Designing a minibinder against a DUF4738 domain-containing protein from Bizionia

A surface that mixes oily and charged side chains poses a chemical problem: covering it frees nonpolar groups from water, but also strips water from polar groups that then need new partners. The site on this DUF4738 domain-containing protein from Bizionia was such a surface, with aliphatic and aromatic residues set among acids and amides on strands and loops.

The target sequence was: MKYRSLIFLIGCTIIFAGCDGRNRLHKTPKEVLQESKLLDSFSENTNYIPEEYTEIETDTILNNGFRVHIKTFSDMENSFLELTETESVNEKTRFREFKSDVTVFKDDAEIFHKTIDKAFFANQNESHELDLNLMTLLMVDVNQLPDASSNQLEEAQIEFYYLHTKRDYKLQYLLRIQPNGEFILSNFEN

The starting minibinder, 64 residues long, was: IIIKIITIITIITTAISIINRIERWDFGDRDYPPGERRERRERRIRRMRENLIRIAINTIRRLL

In silico complex, binder last:
Amino acid sequence: MKYRSLIFLIGCTIIFAGCDGRNRLHKTPKEVLQESKLLDSFSENTNYIPEEYTEIETDTILNNGFRVHIKTFSDMENSFLELTETESVNEKTRFREFKSDVTVFKDDAEIFHKTIDKAFFANQNESHELDLNLMTLLMVDVNQLPDASSNQLEEAQIEFYYLHTKRDYKLQYLLRIQPNGEFILSNFEN
Amino acid sequence: IIIKIITIITIITTAISIINRIERWDFGDRDYPPGERRERRERRIRRMRENLIRIAINTIRRLL
């Protein structure tokens, strides 16, 4: 409900800004060309999400002697195109790829270090490869397990959530880091 | 100017649509007690919403 009022307000602003026009009486050949270049601009306009370099960095200390440092950041050189009906009107949206630099410590010793991306998960489950090509990383989270059963686990649990930007579909991965630095990967689809 | 405004509206609309989808997701926490399951779900949705908002702001800021 609130966002509909915001959209209406933005729409009203556009209308008021447009009322500044004196275009009909003073339209010159240069102004006609400007309108033509506006149309060409639509055909070439690519919007990136995110536009700027974006990173999220976390450091999580677990009760079982594990510590997990994660830096998730946008890959400024790789993106995938989202096809929407709006984008078919000459405006293209590209979602930047993300990478997660995961470092895990056990009793202050580094036991795991890897930069994780969609290829890492696709290599573990090839049936997900095509789906992942059109999905973006929504969140990377370290599982907080404060109860007694979680304290018996000698592992760090890291969750990765991928979102399909158009369909109501997600891929959820659980990365479990063992004390010896080996990992176990599982997934949940929804 | 018009192109920028349309792009901003599209970004905001997309973010709202994704937030509504996330709130309906099943995260596979069926094996957890109901109270813990609710807390985990709410924490995940809040963090996902925060990440979406951060991405949207970074994109809109560049356009302004």

All structures and outcomes here were predicted by models, and none was tested experimentally. The binder met the target with two helices and the loop between them. Each variant was made from the running best, initially the starting design, and compared with it.

Against the target, the T7S variant was predicted to perform on a par with the running best. In helix 1, threonine had hydrogen bonded to target E91. Serine bonded to target N45 and N47 instead, while binder T10 took up E91. This exchange of partners brought no clear benefit, and the swap was not kept.

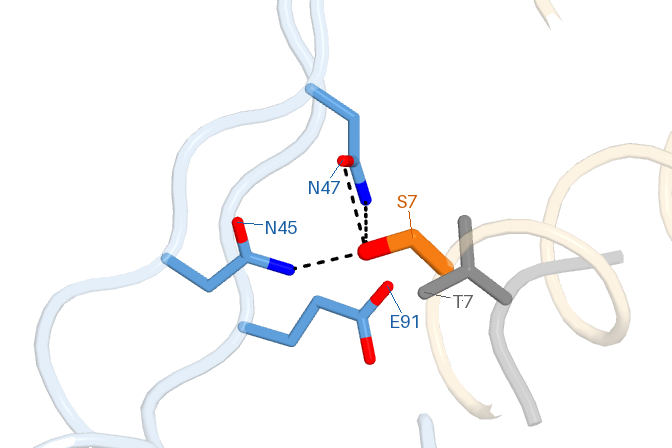
Binder swap T7S is shown with the old side chain in gray, the new one in orange, and target N45, N47 and E91 in blue. Here and below, any dashes link polar atoms that lie close in one sampled model; the text follows the consensus of the predictions, so the two can differ.

Next came N58Q, in helix 2, which left predicted binding about the same. Glutamine carries the same amide as asparagine on a longer arm, and it kept the hydrogen bond to target T54. The binder shifted, however, losing the contact of its I55 with target P50 and the bond from its T59 to the backbone of target E51. Asparagine stayed.

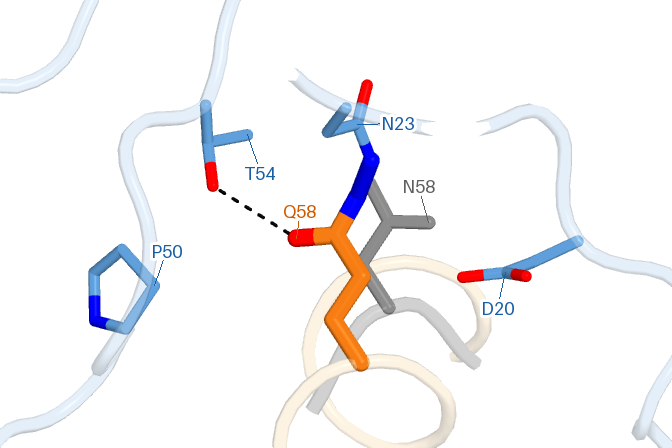
Binder swap N58Q is shown with target D20, N23, P50 and T54.

Once N58M was made, the modelled interaction was preserved at about its previous level. Methionine gave up the hydrogen bond to target T54 and only grazed that residue, suggesting that the bond was worth little. The swap was set aside.

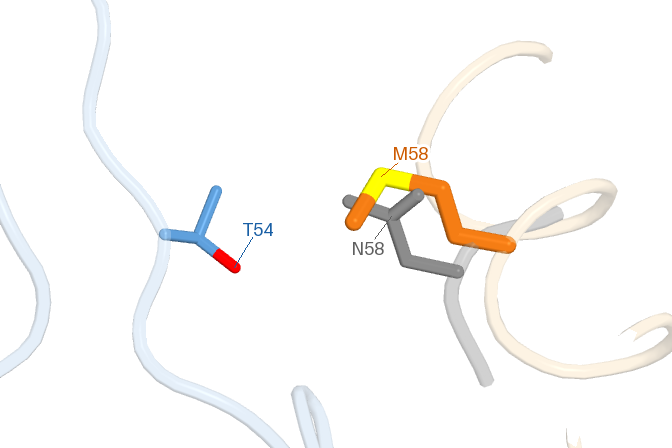
Binder swap N58M is shown beside target T54.

With R21K and R47M together, recognition of the target was expected to continue largely unaltered. In helix 1, lysine lost arginine's salt bridge to target D168 and bonded to the backbone of target K166 rather than H164 and R167. In helix 2, methionine still lay against target M139 but could not form a salt bridge with target D141. The binder shifted, and neither swap was kept. Salt bridges may have added little here because they barely repaid the cost of removing water from their charges.

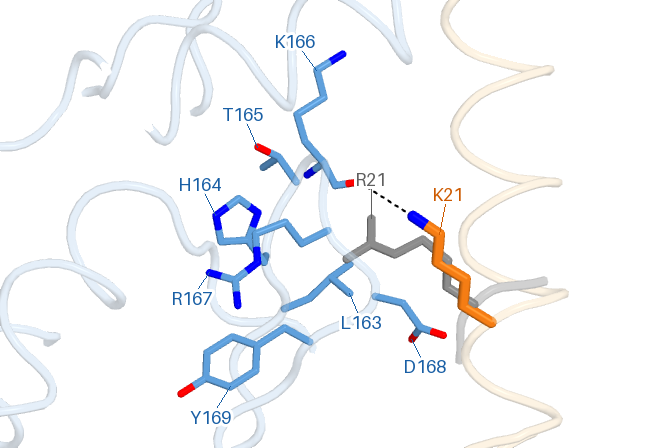
Binder swap R21K is shown with the target stretch from L163 to Y169.

The predicted grip of the I16T variant neither tightened nor loosened. Neither side chain at this helix 1 position touched the target consistently, which probably explained the indifference. Isoleucine stayed.

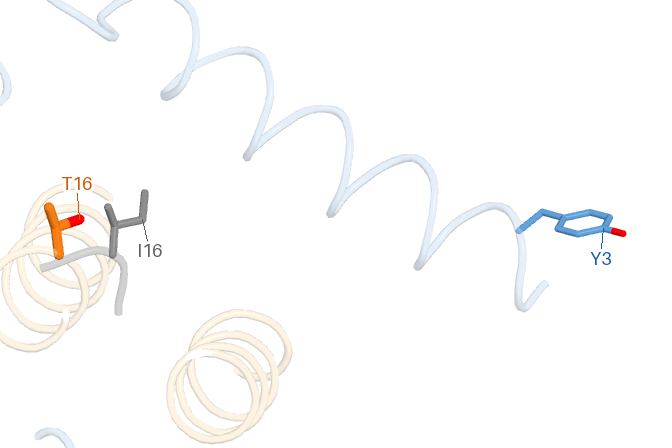
Binder swap I16T is shown with target Y3.

The E36D form was computed to perform about as well as the running best. In helix 2, glutamate had sat near the like charge of target D147, whereas the shorter aspartate merely brushed target P146. Easing that repulsion apparently mattered little, and the swap was dropped.

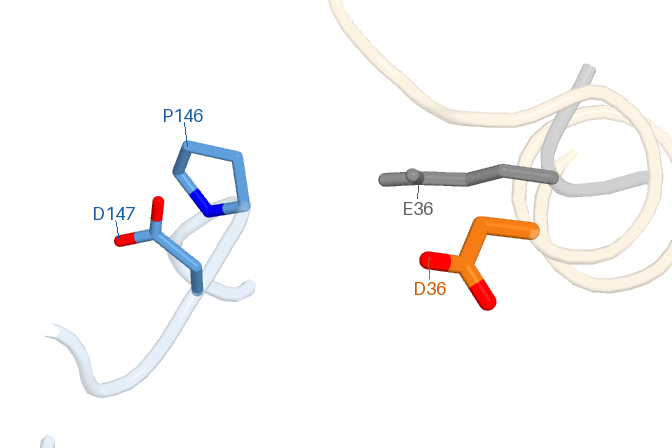
Binder swap E36D is shown with target P146 and D147.

Then came R62E, which made no real difference to predicted binding. Near the end of helix 2, arginine had rested against target E51 and E52, while glutamate touched only E51 and the binder shifted. Placing an acid beside acids might seem costly, and the contacts did not explain why it was tolerated. The starting design remained the running best.

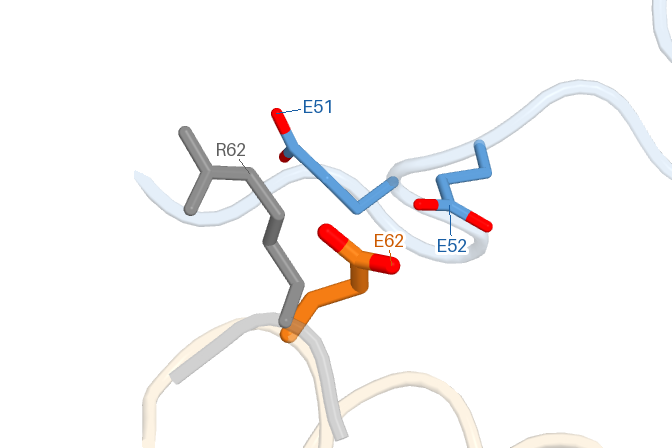
Binder swap R62E is shown with target E51 and E52.

Once I55Q was made, the predicted interaction was strengthened. In helix 2, isoleucine had touched target P50, and the longer glutamine reached target F98 as well, a reminder that polar side chains can pack too. Elsewhere, binder T14 gained contacts with target E82 and F95, while helix 2 lost some with target T54, I56 and L138. The benefit may therefore have come from resettling the interface as well as from added reach. This variant became the running best.

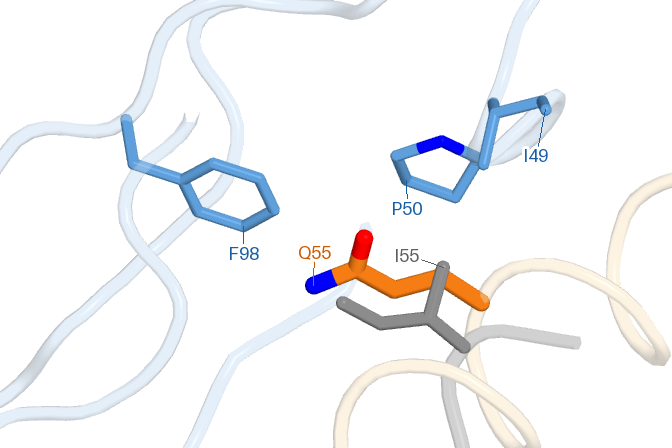
Binder swap I55Q is shown with target I49, P50 and F98.

With Q55A and N58R together, recognition was expected to deteriorate sharply. Binder Q55 had lain against target P50 and F98, and binder N58 had by now settled against target P50 and E52, bonding to the backbone of E51 and E52. The variant could not be placed reliably, so its contacts were unknown. Lost packing from alanine or crowding from arginine were both plausible, but neither swap could be blamed alone. Both were discarded.

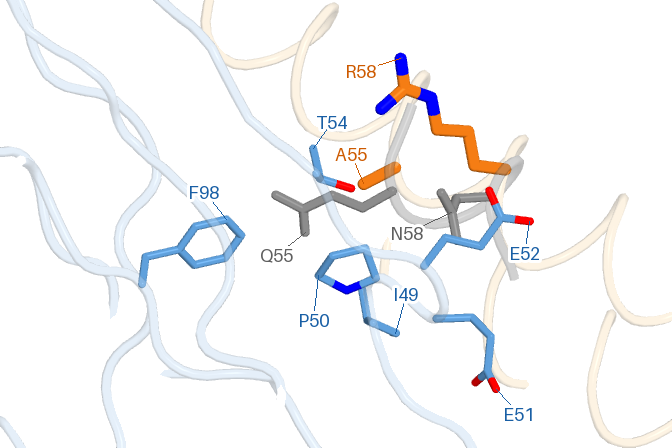
Binder swaps Q55A and N58R are shown with target I49, P50, E51, E52, T54 and F98.

When T7S was tried again, now alongside binder Q55, the modelled grip tightened. Threonine had touched target N47 and hydrogen bonded to target E91, whereas serine bonded to target N45, N47 and E91 together. Binder I11 also came to rest on target N47. Earlier, serine had gained the asparagines only by surrendering E91, so the resettled interface may have let its small hydroxyl group serve both. The swap was carried forward.

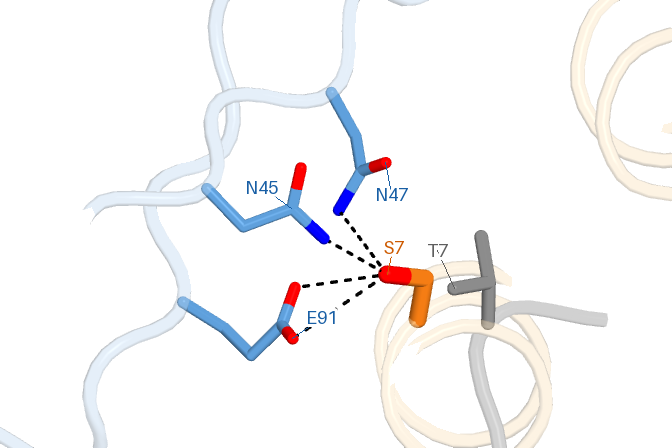
Binder swap T7S is shown among target N45, N47 and E91.

Against the target, the T14I form was predicted to roughly match the new running best. In helix 1, isoleucine lost threonine's hydrogen bond to target E82, kept its contact with target F95, and added packing against target E82 and T93. The trade seemed about even, and threonine stayed.

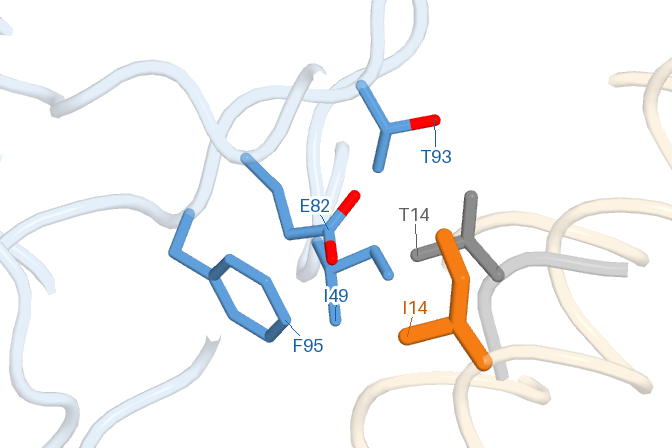
Binder swap T14I is shown with target I49, E82, T93 and F95.

As for F27L, in the binder's loop, it scarcely changed computed binding. Leucine leaned on target Y161 as phenylalanine had, and its backbone bonded to target Q172, while binder W25 lost touch with target L163. An aromatic ring seemed unnecessary here, but the swap was not adopted.

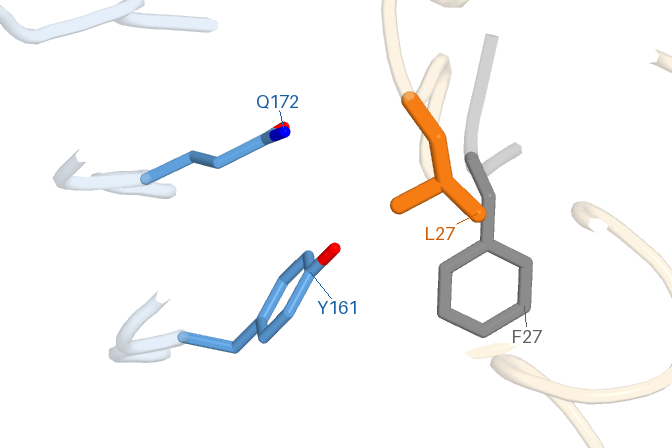
Binder swap F27L is shown with target Y161 and Q172.

Once R21Y was made, the predicted interaction held about steady. Arginine had bonded along the target backbone from H164 to R167. Tyrosine kept only the bond to target K166 but lay along the same stretch, and binder R24 gained a salt bridge to target D168, perhaps in compensation. Arginine stayed.

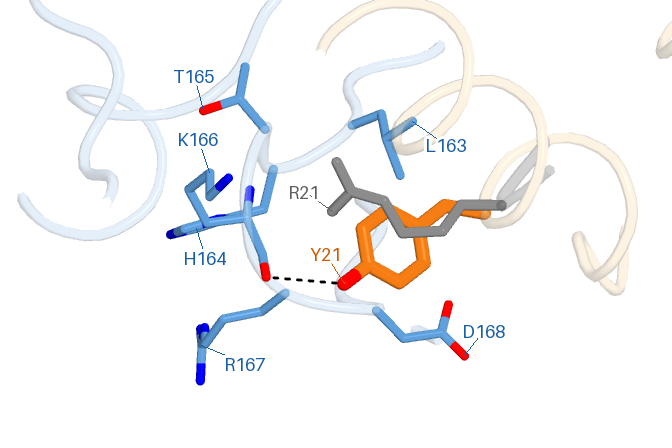
Binder swap R21Y is shown with the target stretch from L163 to D168.

With R24H and R44F together, recognition was expected to worsen greatly. In helix 1, R24 had only skimmed target D168 and K170. In helix 2, R44 had pressed against target M139 and Y161, hydrogen bonded to that tyrosine and formed a salt bridge with target E159. No dependable arrangement emerged for the variant. Phenylalanine cannot supply those polar bonds, making R44F the likelier culprit, but neither swap was tested alone. Both were rejected.

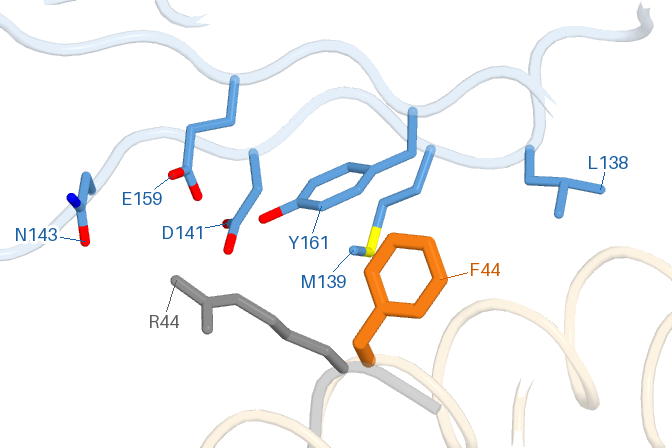
Binder swap R44F is shown laid onto the earlier design's pose, with target L138, M139, D141, N143, E159 and Y161.

The computed grip of the Y32D variant was neither clearly tighter nor looser. Tyrosine in the binder's loop had rested on target P146, and aspartate found no lasting partner. That contact appeared dispensable, and the running best stood.

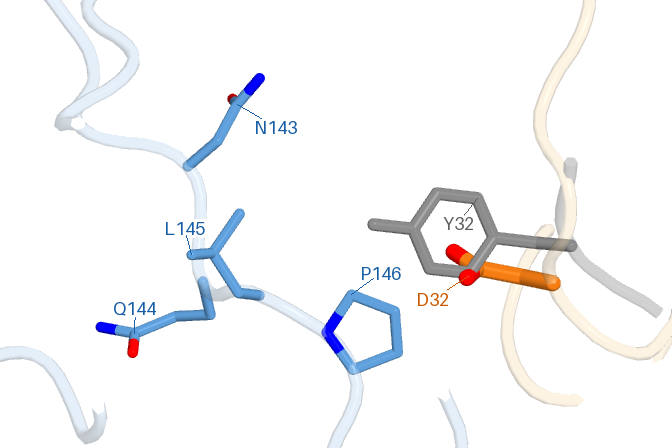
Binder swap Y32D is shown with target N143, Q144, L145 and P146.

Against the target, the form with T14I and I18L was predicted to perform better than the running best. Binder I14 gave up the bond to target E82 and lay against target T93 and F95. A helical turn away, leucine touched target F95 and L163, as isoleucine had. Binder I22 gained contact with target L163, while some contacts early in helix 1 disappeared, including the bond from binder S7 to target N45. Since T14I alone had been neutral, the gain came from I18L or from the pairing, perhaps because leucine's different branching seated the helix more snugly. Both swaps were kept.

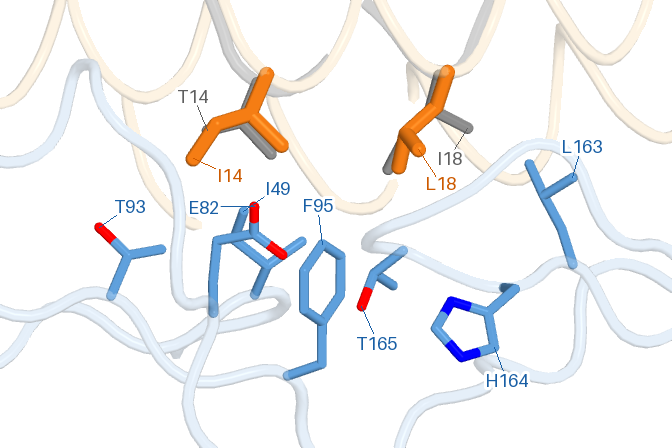
Binder swaps T14I and I18L are shown with target residues including E82, T93, F95 and L163.

That variant was the overall best, carrying T7S, T14I, I18L and I55Q. It was predicted to bind far better than the start, with a confidently modelled interface.

Its sequence was: IIIKIISIITIITIAISLINRIERWDFGDRDYPPGERRERRERRIRRMRENLIRQAINTIRRLL

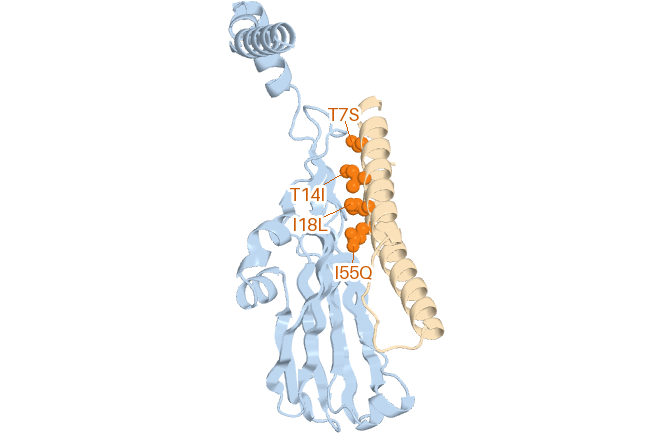
The whole final complex is shown with the target in pale blue, the binder in pale orange, and side chains that differ from the start as orange spheres.

The predictions favored a binder with a nonpolar face on helix 1, where I14, L18 and I22 covered target T93, F95, L163 and L138. They also favored glutamine at binder position 55, against target P50 and F98, and, with that in place, a small hydroxyl at position 7 near target N47 and E91. Binder W25 and M48 packed around target Y161, though neither was varied. Binder positions 16, 21, 27, 32, 36, 47 and 62 tolerated the swaps tried without benefiting, as did position 58 in the starting design. What the predictions warned against was replacing binder Q55 and N58 together with alanine and arginine, or R24 and R44 with histidine and phenylalanine. The safer choice was to keep amides beside target P50 to E52, and an arginine reaching target E159 and Y161.